The target was a stress-response A/B barrel domain-containing protein from Actinomycetes, possibly one domain of a longer chain. The binder was a 124-residue nanobody.

Target sequence: MTVHMGMLTLVETSTLADRESIRDGLEALVGVVPGLEKADVHFDLGLKDGNAALVFAMTFDSEESWRGYGAHPAHVAVIQERIAPVLASKSFVQIDGPLA

Starting nanobody: QVQLVESGGGLVQAGDSLRVSCAGSGFTFSDAVGGWFRQAPGKEREFVASILQDEKTDYADSVRGRFTISRDNAESMMYLQMNSLKPEDTAVYYCAAYQVSEDDDDWGKIILYWGQGTQVTVSS

Backbone model:
């Protein structure tokens, strides 16, 4: 299993609705993108200034499935419509799964 | 300028077939991933079908076995053949295209192009 994790920092003008839109879009990819088994998306608690706005963990059955996810139009649509308009920065890692 | 133009939408009866088309211009069509999405009134746009540069396809479960996506790179066309149409297939259908970036971590530079949409209405 391969887990693709990311932390997204959003622009200051972003809202709770923007974070919810991103979460809903990423969660909706399960059952659409081949090999995507799970999408875990959580919002930052706001306990310190400067934190990322949210974290996601996308669990794939294989590295090959993760590579296909990048090109899948459903994923690209989530990026272009929900993430890119409010994105300030991002950080990614791919690790062995599953997460505990 | 990149353009995608849909055609072939209309009003049909449940059980009918309909073919919608997407004409692309202003980019190298054979390098692009193609897709169809749809949006019903009051709902978010949803994925319907995709076709890769090598013509590998994928479909939403709600249309699998009824809809067929295809492409003609020589004519810069993409098609969606919709068979056994149901009232719940009523939506505006949008074609989409983009070139896959080798570095998909550069999300600010990914450009997904959309057509204007074509209305498909299926009456019972």
């Amino acid at each position: 299993m391969t887990v693709h994790m990311g932390m997204l920092t959003l622009v200051e003008t972003s809202t709770l609705a923007d974070r919810e839109s991103i979460r809903d879009g990423l969660e909706a990819l399960v059952g659409v993108v081949p090999g995507l088994e799970k999408a875990d998306v959580h919002f930052d608690l706001g306990l310190k200034d400067g934190n990322a706005a949210l974290v996601f963990a996308m669990t794939f059955d294989s590295e090959e499935s993760w590579r296909g996810y990048g090109a899948h139009p459903a994923h690209v649509a989530v990026i272009q419509e929900r993430i890119a308009p409010v994105l300030a920065s991002k950080s990614f890692v791919q690790i062995d799964g599953p997460l505990a | 300028q990149v353009q995608l133009v849909e055609s072939g939408g209309g009003l049909v009866q449940a059980g009918d077939s309909l073919r919608v088309s997407c004409a692309g211009s202003g980019f190298t069509f054979s390098d692009a991933v193609g897709g169809w999405f749809r949006q019903a009134p009051g709902k978010e746009r949803e994925f319907v079908a995709s076709i890769l540069q090598d013509e590998k396809t994928d479909y939403a479960d709600s249309v699998r076995g009824r809809f067929t996506i295809s492409r003609d790179n020589a004519e810069s066309m993409m098609y969606l053949q919709m068979n056994s149409l149901k009232p719940e297939d009523t939506a505006v259908y949008y074609c989409a295209a983009y070139q896959v970036s080798e570095d998909d971590d550069d999300w600010g530079k990914i450009i997904l192009y959309w057509g204007q949409g074509t209305q498909v209405t299926v009456s019972s």

The site centred on a helical stretch of the target from Pro73 to Ile83, flanked by loop residues Val32, Pro34, Ala71 and His72 and by strand residues Lys90 and Phe92. The nanobody, numbered sequentially along its chain, covered it with all three CDR loops and with framework residues Phe37, Glu44, Arg45 and Phe47. All structures and binding outcomes described here were computed, not measured.

Carrying S50F, D106N and I111A, the first candidate was predicted to bind like the starting design, which was retained. In CDR2, Ser50 had packed on target Pro73, and the larger Phe also reached His72. The CDR3 mutations affected only glancing contacts. Elsewhere, binder Val33, Phe37 and Asp58 lost their packing on target Pro73, Ala77 and Pro34, respectively, so gains and losses may have cancelled.

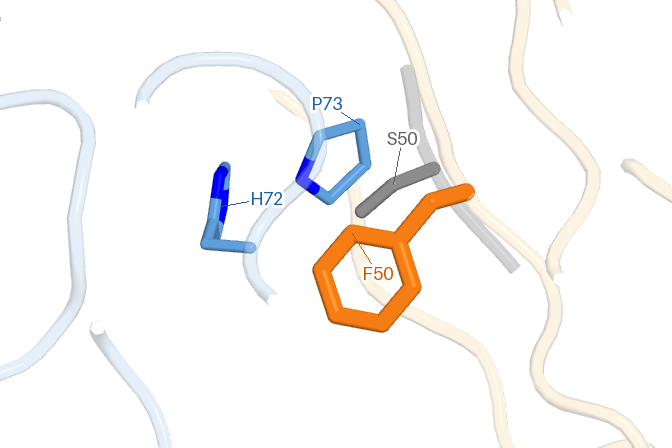
S50F beside target His72 and Pro73, with the old side chain in gray, the new one in orange and target residues in blue. Dashes in these pictures mark polar contacts in a single prediction; the text goes by what most predictions agree on, which may be fewer bonds.

With D58Y, predicted binding deteriorated versus the starting design. Asp58 in CDR2 had packed on target Pro34 and hydrogen-bonded to His72, whereas the Tyr candidate could not be placed reliably on the target. A short carboxylate is a good partner for histidine, and a bulky ring probably could not reproduce that geometry.

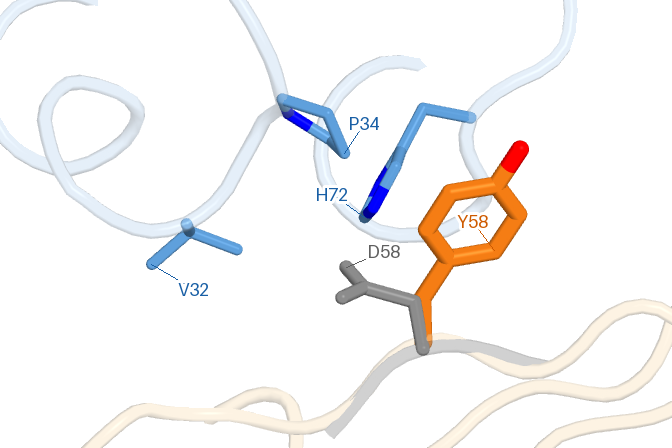
D58Y with target Val32, Pro34 and His72.

In the prediction, V100P appeared to boost binding greatly, and this candidate became the best design so far. Val100 in CDR3 had only grazed target Ala71, and Pro made no lasting contact. However, binder Trp107 gained packing on target Leu87, binder Ile110 on Ile79, and framework Trp114 a hydrogen bond to target Gln80. Binder Tyr98 gave up its hydrogen bond to the target's Ala71 backbone and its packing on Pro73. Proline restricts the backbone and may have favored a loop shape that fitted the site better.

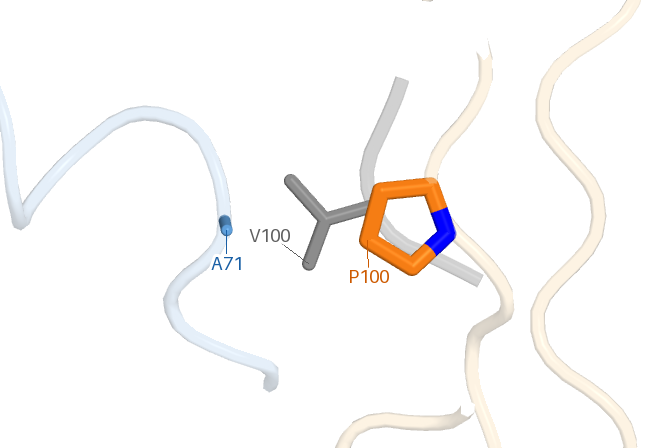
V100P with target Ala71.

Carrying L112N, the binder was expected to bind far worse than the best design so far. Leu112 in CDR3 had rested on target Val76 and Ala77, with a backbone hydrogen bond to Gln80. With Asn, no dependable complex emerged. Its polar amide was probably a poor match for this nonpolar part of the helix.

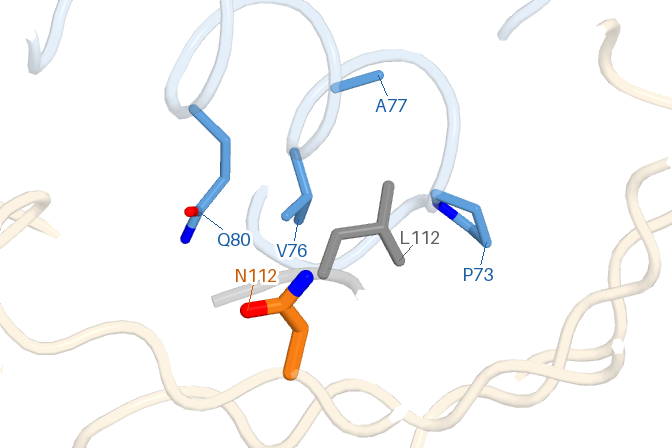
L112N with target Pro73, Val76, Ala77 and Gln80.

With G34L, computed binding held steady, and the mutation was not kept. Both Gly and Leu at this CDR1 position only brushed target Pro73, so the added side chain was accommodated without extending the interface.

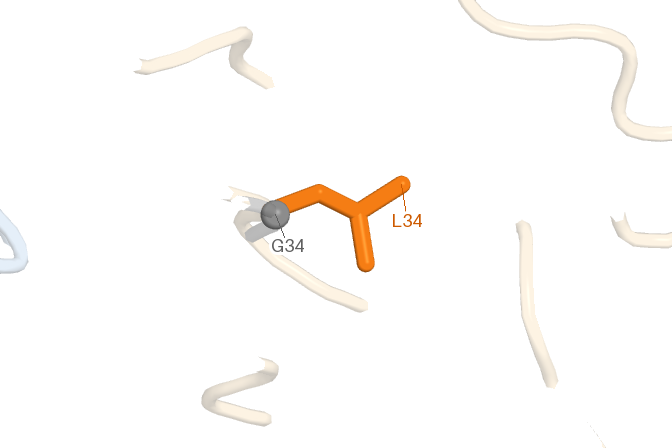
G34L, with no target residue close enough to be drawn.

V33P appeared to compromise predicted binding severely. Val33 in CDR1 had packed on target Pro73, while Pro merely skimmed Ala71 and Pro73, and binder Trp114 lost its hydrogen bond to target Gln80. Proline lacks a backbone NH and may have distorted CDR1 where it met the target.

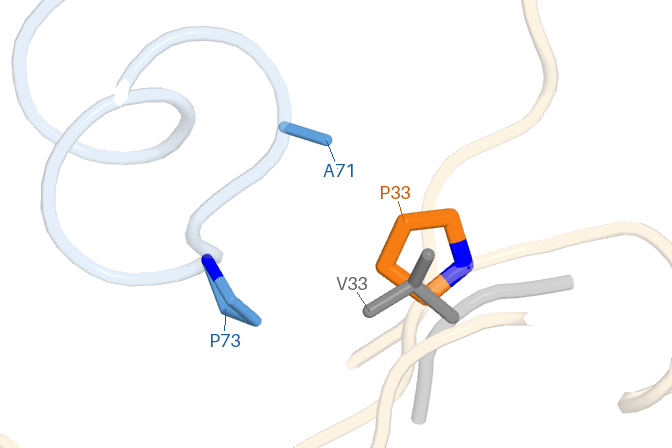
V33P with target Ala71 and Pro73.

Carrying G34R, D58E and I110H, the binder was predicted to bind far worse than the best design so far, and its position on the target became uncertain. Arg introduced a charge near target Pro73, Glu lengthened the side chain that had bonded to target His72, and His replaced a nonpolar CDR3 contact with target Ile79. Any of these could have been responsible.

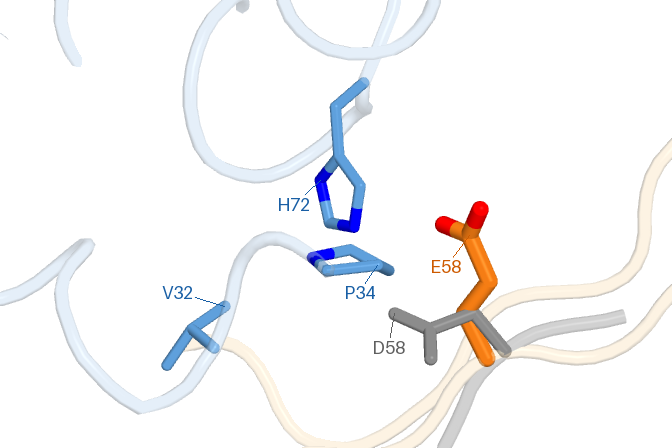
D58E with target Val32, Pro34 and His72.

With D58S, Y98L and L112F, modelled binding deteriorated sharply. Ser58 kept the hydrogen bond to target His72 and added one to the Val32 backbone, but no longer packed on Pro34. In CDR3, Leu98 touched target Ala71 and Val76 as Tyr had. Phe112 lay on target Pro73, Val76 and Gln80, losing the Ala77 contact and the backbone bond to Gln80; binder Trp114 also lost its bond to that residue. The candidate thus retained broad contact, and the decline could not be assigned to one mutation.

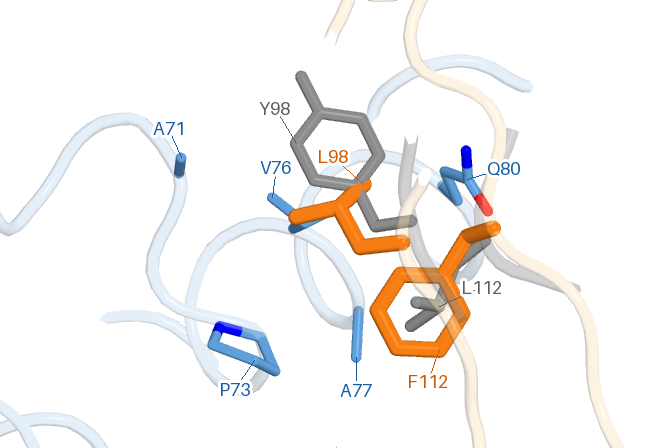
L112F and Y98L with target Ala71, Pro73, Val76, Ala77 and Gln80.

Together, G34H, S50F and D58T appeared to weaken predicted binding greatly, leaving no credible bound arrangement. Two rings were introduced near target Pro73, and the carboxylate partner of target His72 was removed. Crowding or the loss of that pairing was plausible, but the effects were not separable.

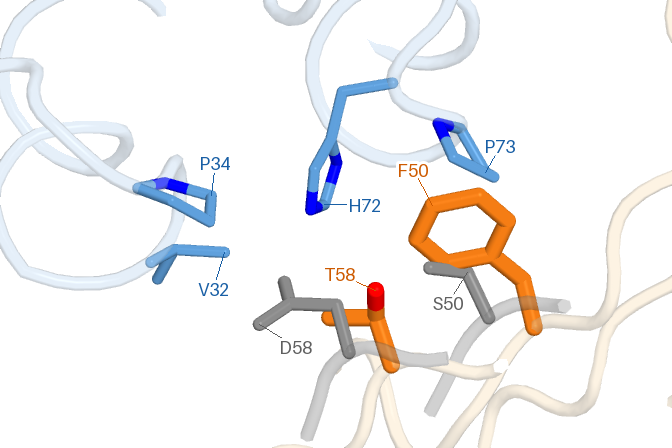
D58T and S50F with target Val32, Pro34, His72 and Pro73.

Carrying D104P, the binder was expected to bind like the best design so far, which stayed unchanged. Neither Asp nor Pro at this CDR3 position engaged the target consistently. The hydrogen bond from binder Trp114 to target Gln80 disappeared here too, suggesting that its loss alone did not explain the earlier declines.

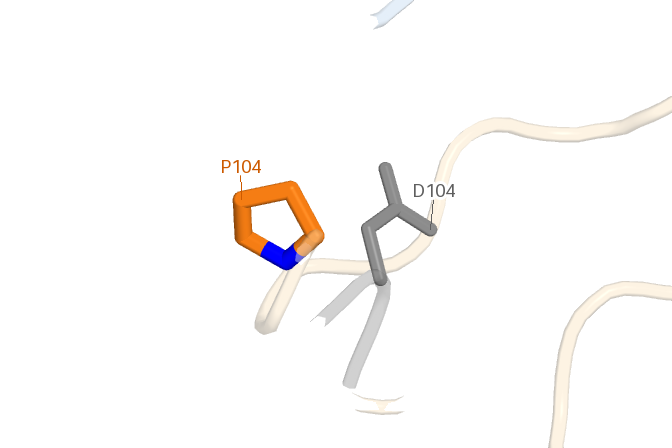
D104P, with no target residue close enough to be drawn.

With S50K, predicted binding fell far below that of the best design so far. Ser50 had sat against target Pro73, and the Lys candidate yielded no trustworthy pose. A long, positively charged side chain was probably hard to bury against the nonpolar proline ring.

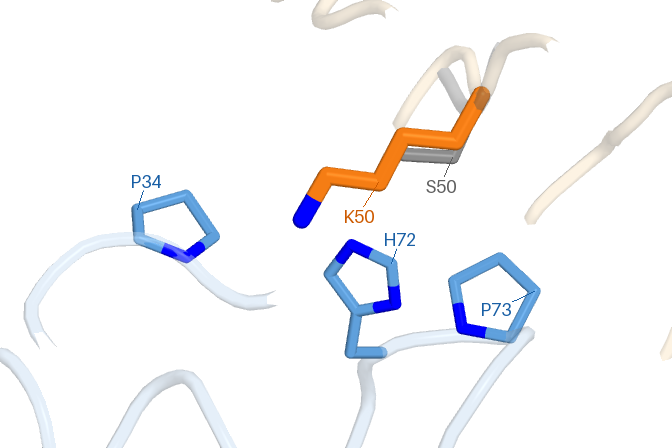
S50K with target Pro34, His72 and Pro73.

Y98D appeared to compromise computed binding severely. The Tyr98 ring had covered target Ala71 and Val76, which the shorter Asp scarcely reached. Binder Ile110 shifted from target Ile79 to Val76, and binder Trp107 gained contact with target Leu8. The likely cost was the exchange of a broad aromatic surface for a charge beside nonpolar residues.

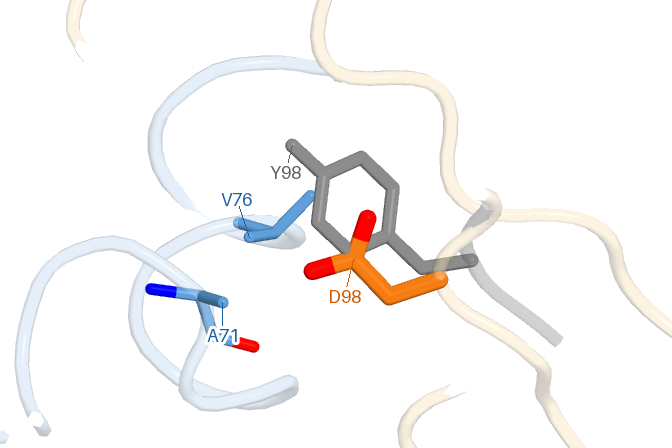
Y98D with target Ala71 and Val76.

Carrying S101P, the binder was predicted to bind better, and it became the best design so far. Neither Ser nor Pro at this CDR3 position made sustained contact with the target, so the contacts did not explain the gain. A second proline next to Pro100 may have further stiffened the loop in a suitable shape.

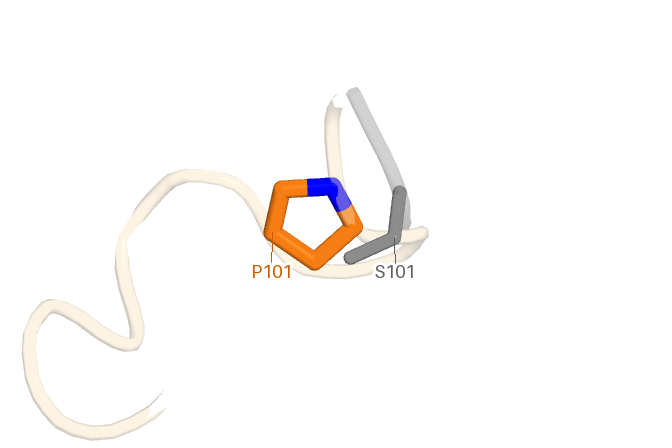
S101P, with no target residue close enough to be drawn.

With V33H, Y98F and D104P, predicted binding improved again, and all three mutations were carried forward. His33 packed on target Ala71, where Val had packed on Pro73. Phe98, a ring without the hydroxyl, covered target Pro73 as well as Ala71 and Val76, and Pro104 now met target Gly70. Binder Leu52 gained packing on target Pro73 and binder Asp105 on Phe92, while the backbone of binder Trp107 bonded to target Gln80. The salt bridge from binder Arg45 to target Glu81 was lost, as was the packing of binder Phe37 on Pro73 and of binder Ile110 on Ile79. D104P alone had been neutral in an earlier design, and no single mutation could be credited.

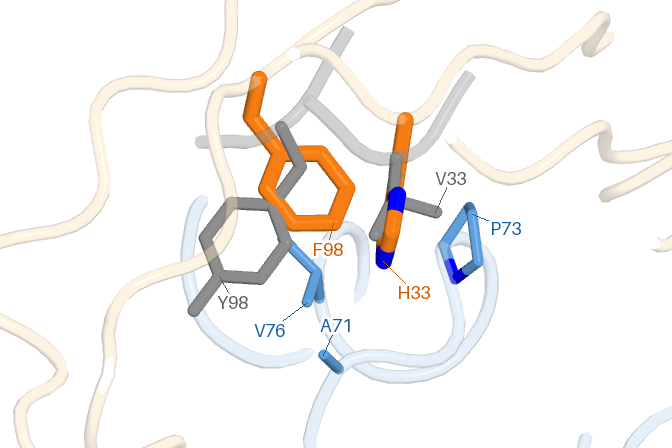
Y98F and V33H with target Ala71, Pro73 and Val76.

S50Y appeared to reduce modelled binding greatly. Like Phe before it, Tyr50 extended from target Pro73 to His72, and binder Asp58 and Phe37 again lost their packing on target Pro34 and Ala77. Binder Leu52 also left target Pro73, while the salt bridge to Glu81 returned. The ring seemed to displace its neighbors, although Phe had been tolerated alongside other mutations; the extra hydroxyl or the changed surroundings may have made the difference.

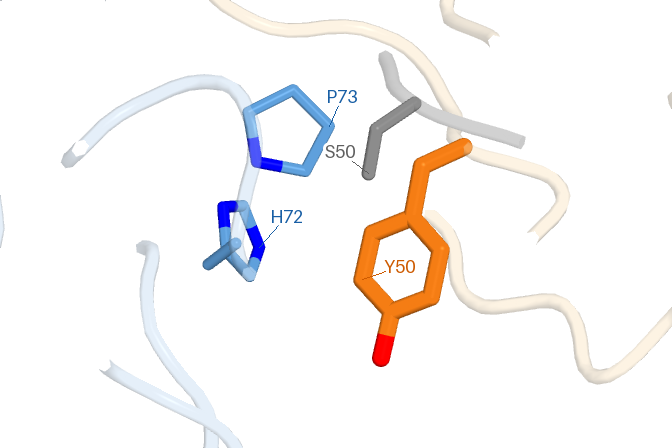
S50Y with target His72 and Pro73.

Carrying L112I, the binder was predicted to bind worse than the best design so far. Leu112 had packed on target Ala77 and Gln80, and Ile added Val76 and a backbone hydrogen bond to Gln80. Binder Arg45 regained its salt bridge, but binder Trp107 and Trp114 lost their hydrogen bonds to target Gln80 and Glu81, respectively. Branching closer to the backbone may have shifted the way CDR3 sat on the helix.

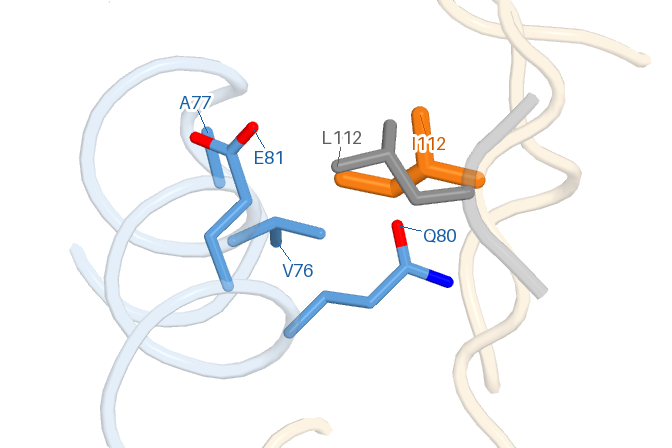
L112I with target Val76, Ala77, Gln80 and Glu81.

The best design overall carried V33H, Y98F, V100P, S101P and D104P. It was predicted to bind far better than the starting nanobody, with a confidently modelled interface.

Final nanobody: QVQLVESGGGLVQAGDSLRVSCAGSGFTFSDAHGGWFRQAPGKEREFVASILQDEKTDYADSVRGRFTISRDNAESMMYLQMNSLKPEDTAVYYCAAFQPPEDPDDWGKIILYWGQGTQVTVSS

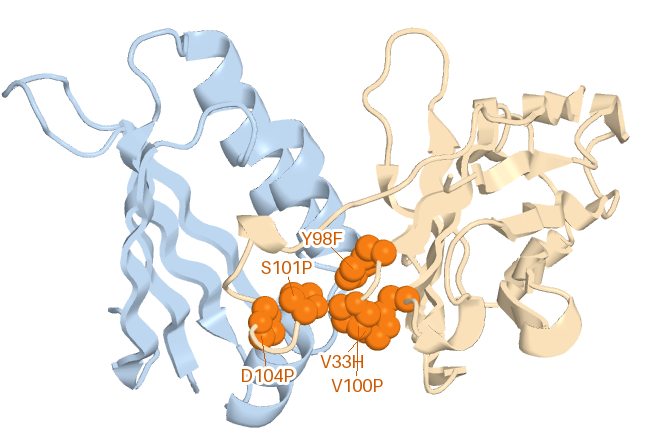
The whole final complex, with the target in pale blue, the binder in pale orange and side chains that differ from the start as orange spheres.

Overall, the predictions favored nonpolar cover along the target helix, bordered by hydrogen bonds. They favored an aromatic ring at binder position 98 over target Ala71, Pro73 and Val76, Leu at 112 against target Ala77 and Gln80, and a small Ser at 50 against target Pro73. Asp was preferred at 58 beside target Pro34 and His72, although only its replacement by Tyr was tested alone. Binder Trp107 spanned target Ile79, Ile83, Leu87, Lys90 and Phe92, and framework Phe37, Phe47 and Trp114 added aromatic packing, but none of these was varied. Proline was favored at CDR3 positions 100 and 101, away from direct contact.

The predictions disfavored Pro at binder position 33, Lys or Tyr at 50, Tyr at 58, Asp at 98, and Asn or even Ile at 112. Added contacts at a mutated position were a poor guide to predicted binding when neighboring residues lost theirs.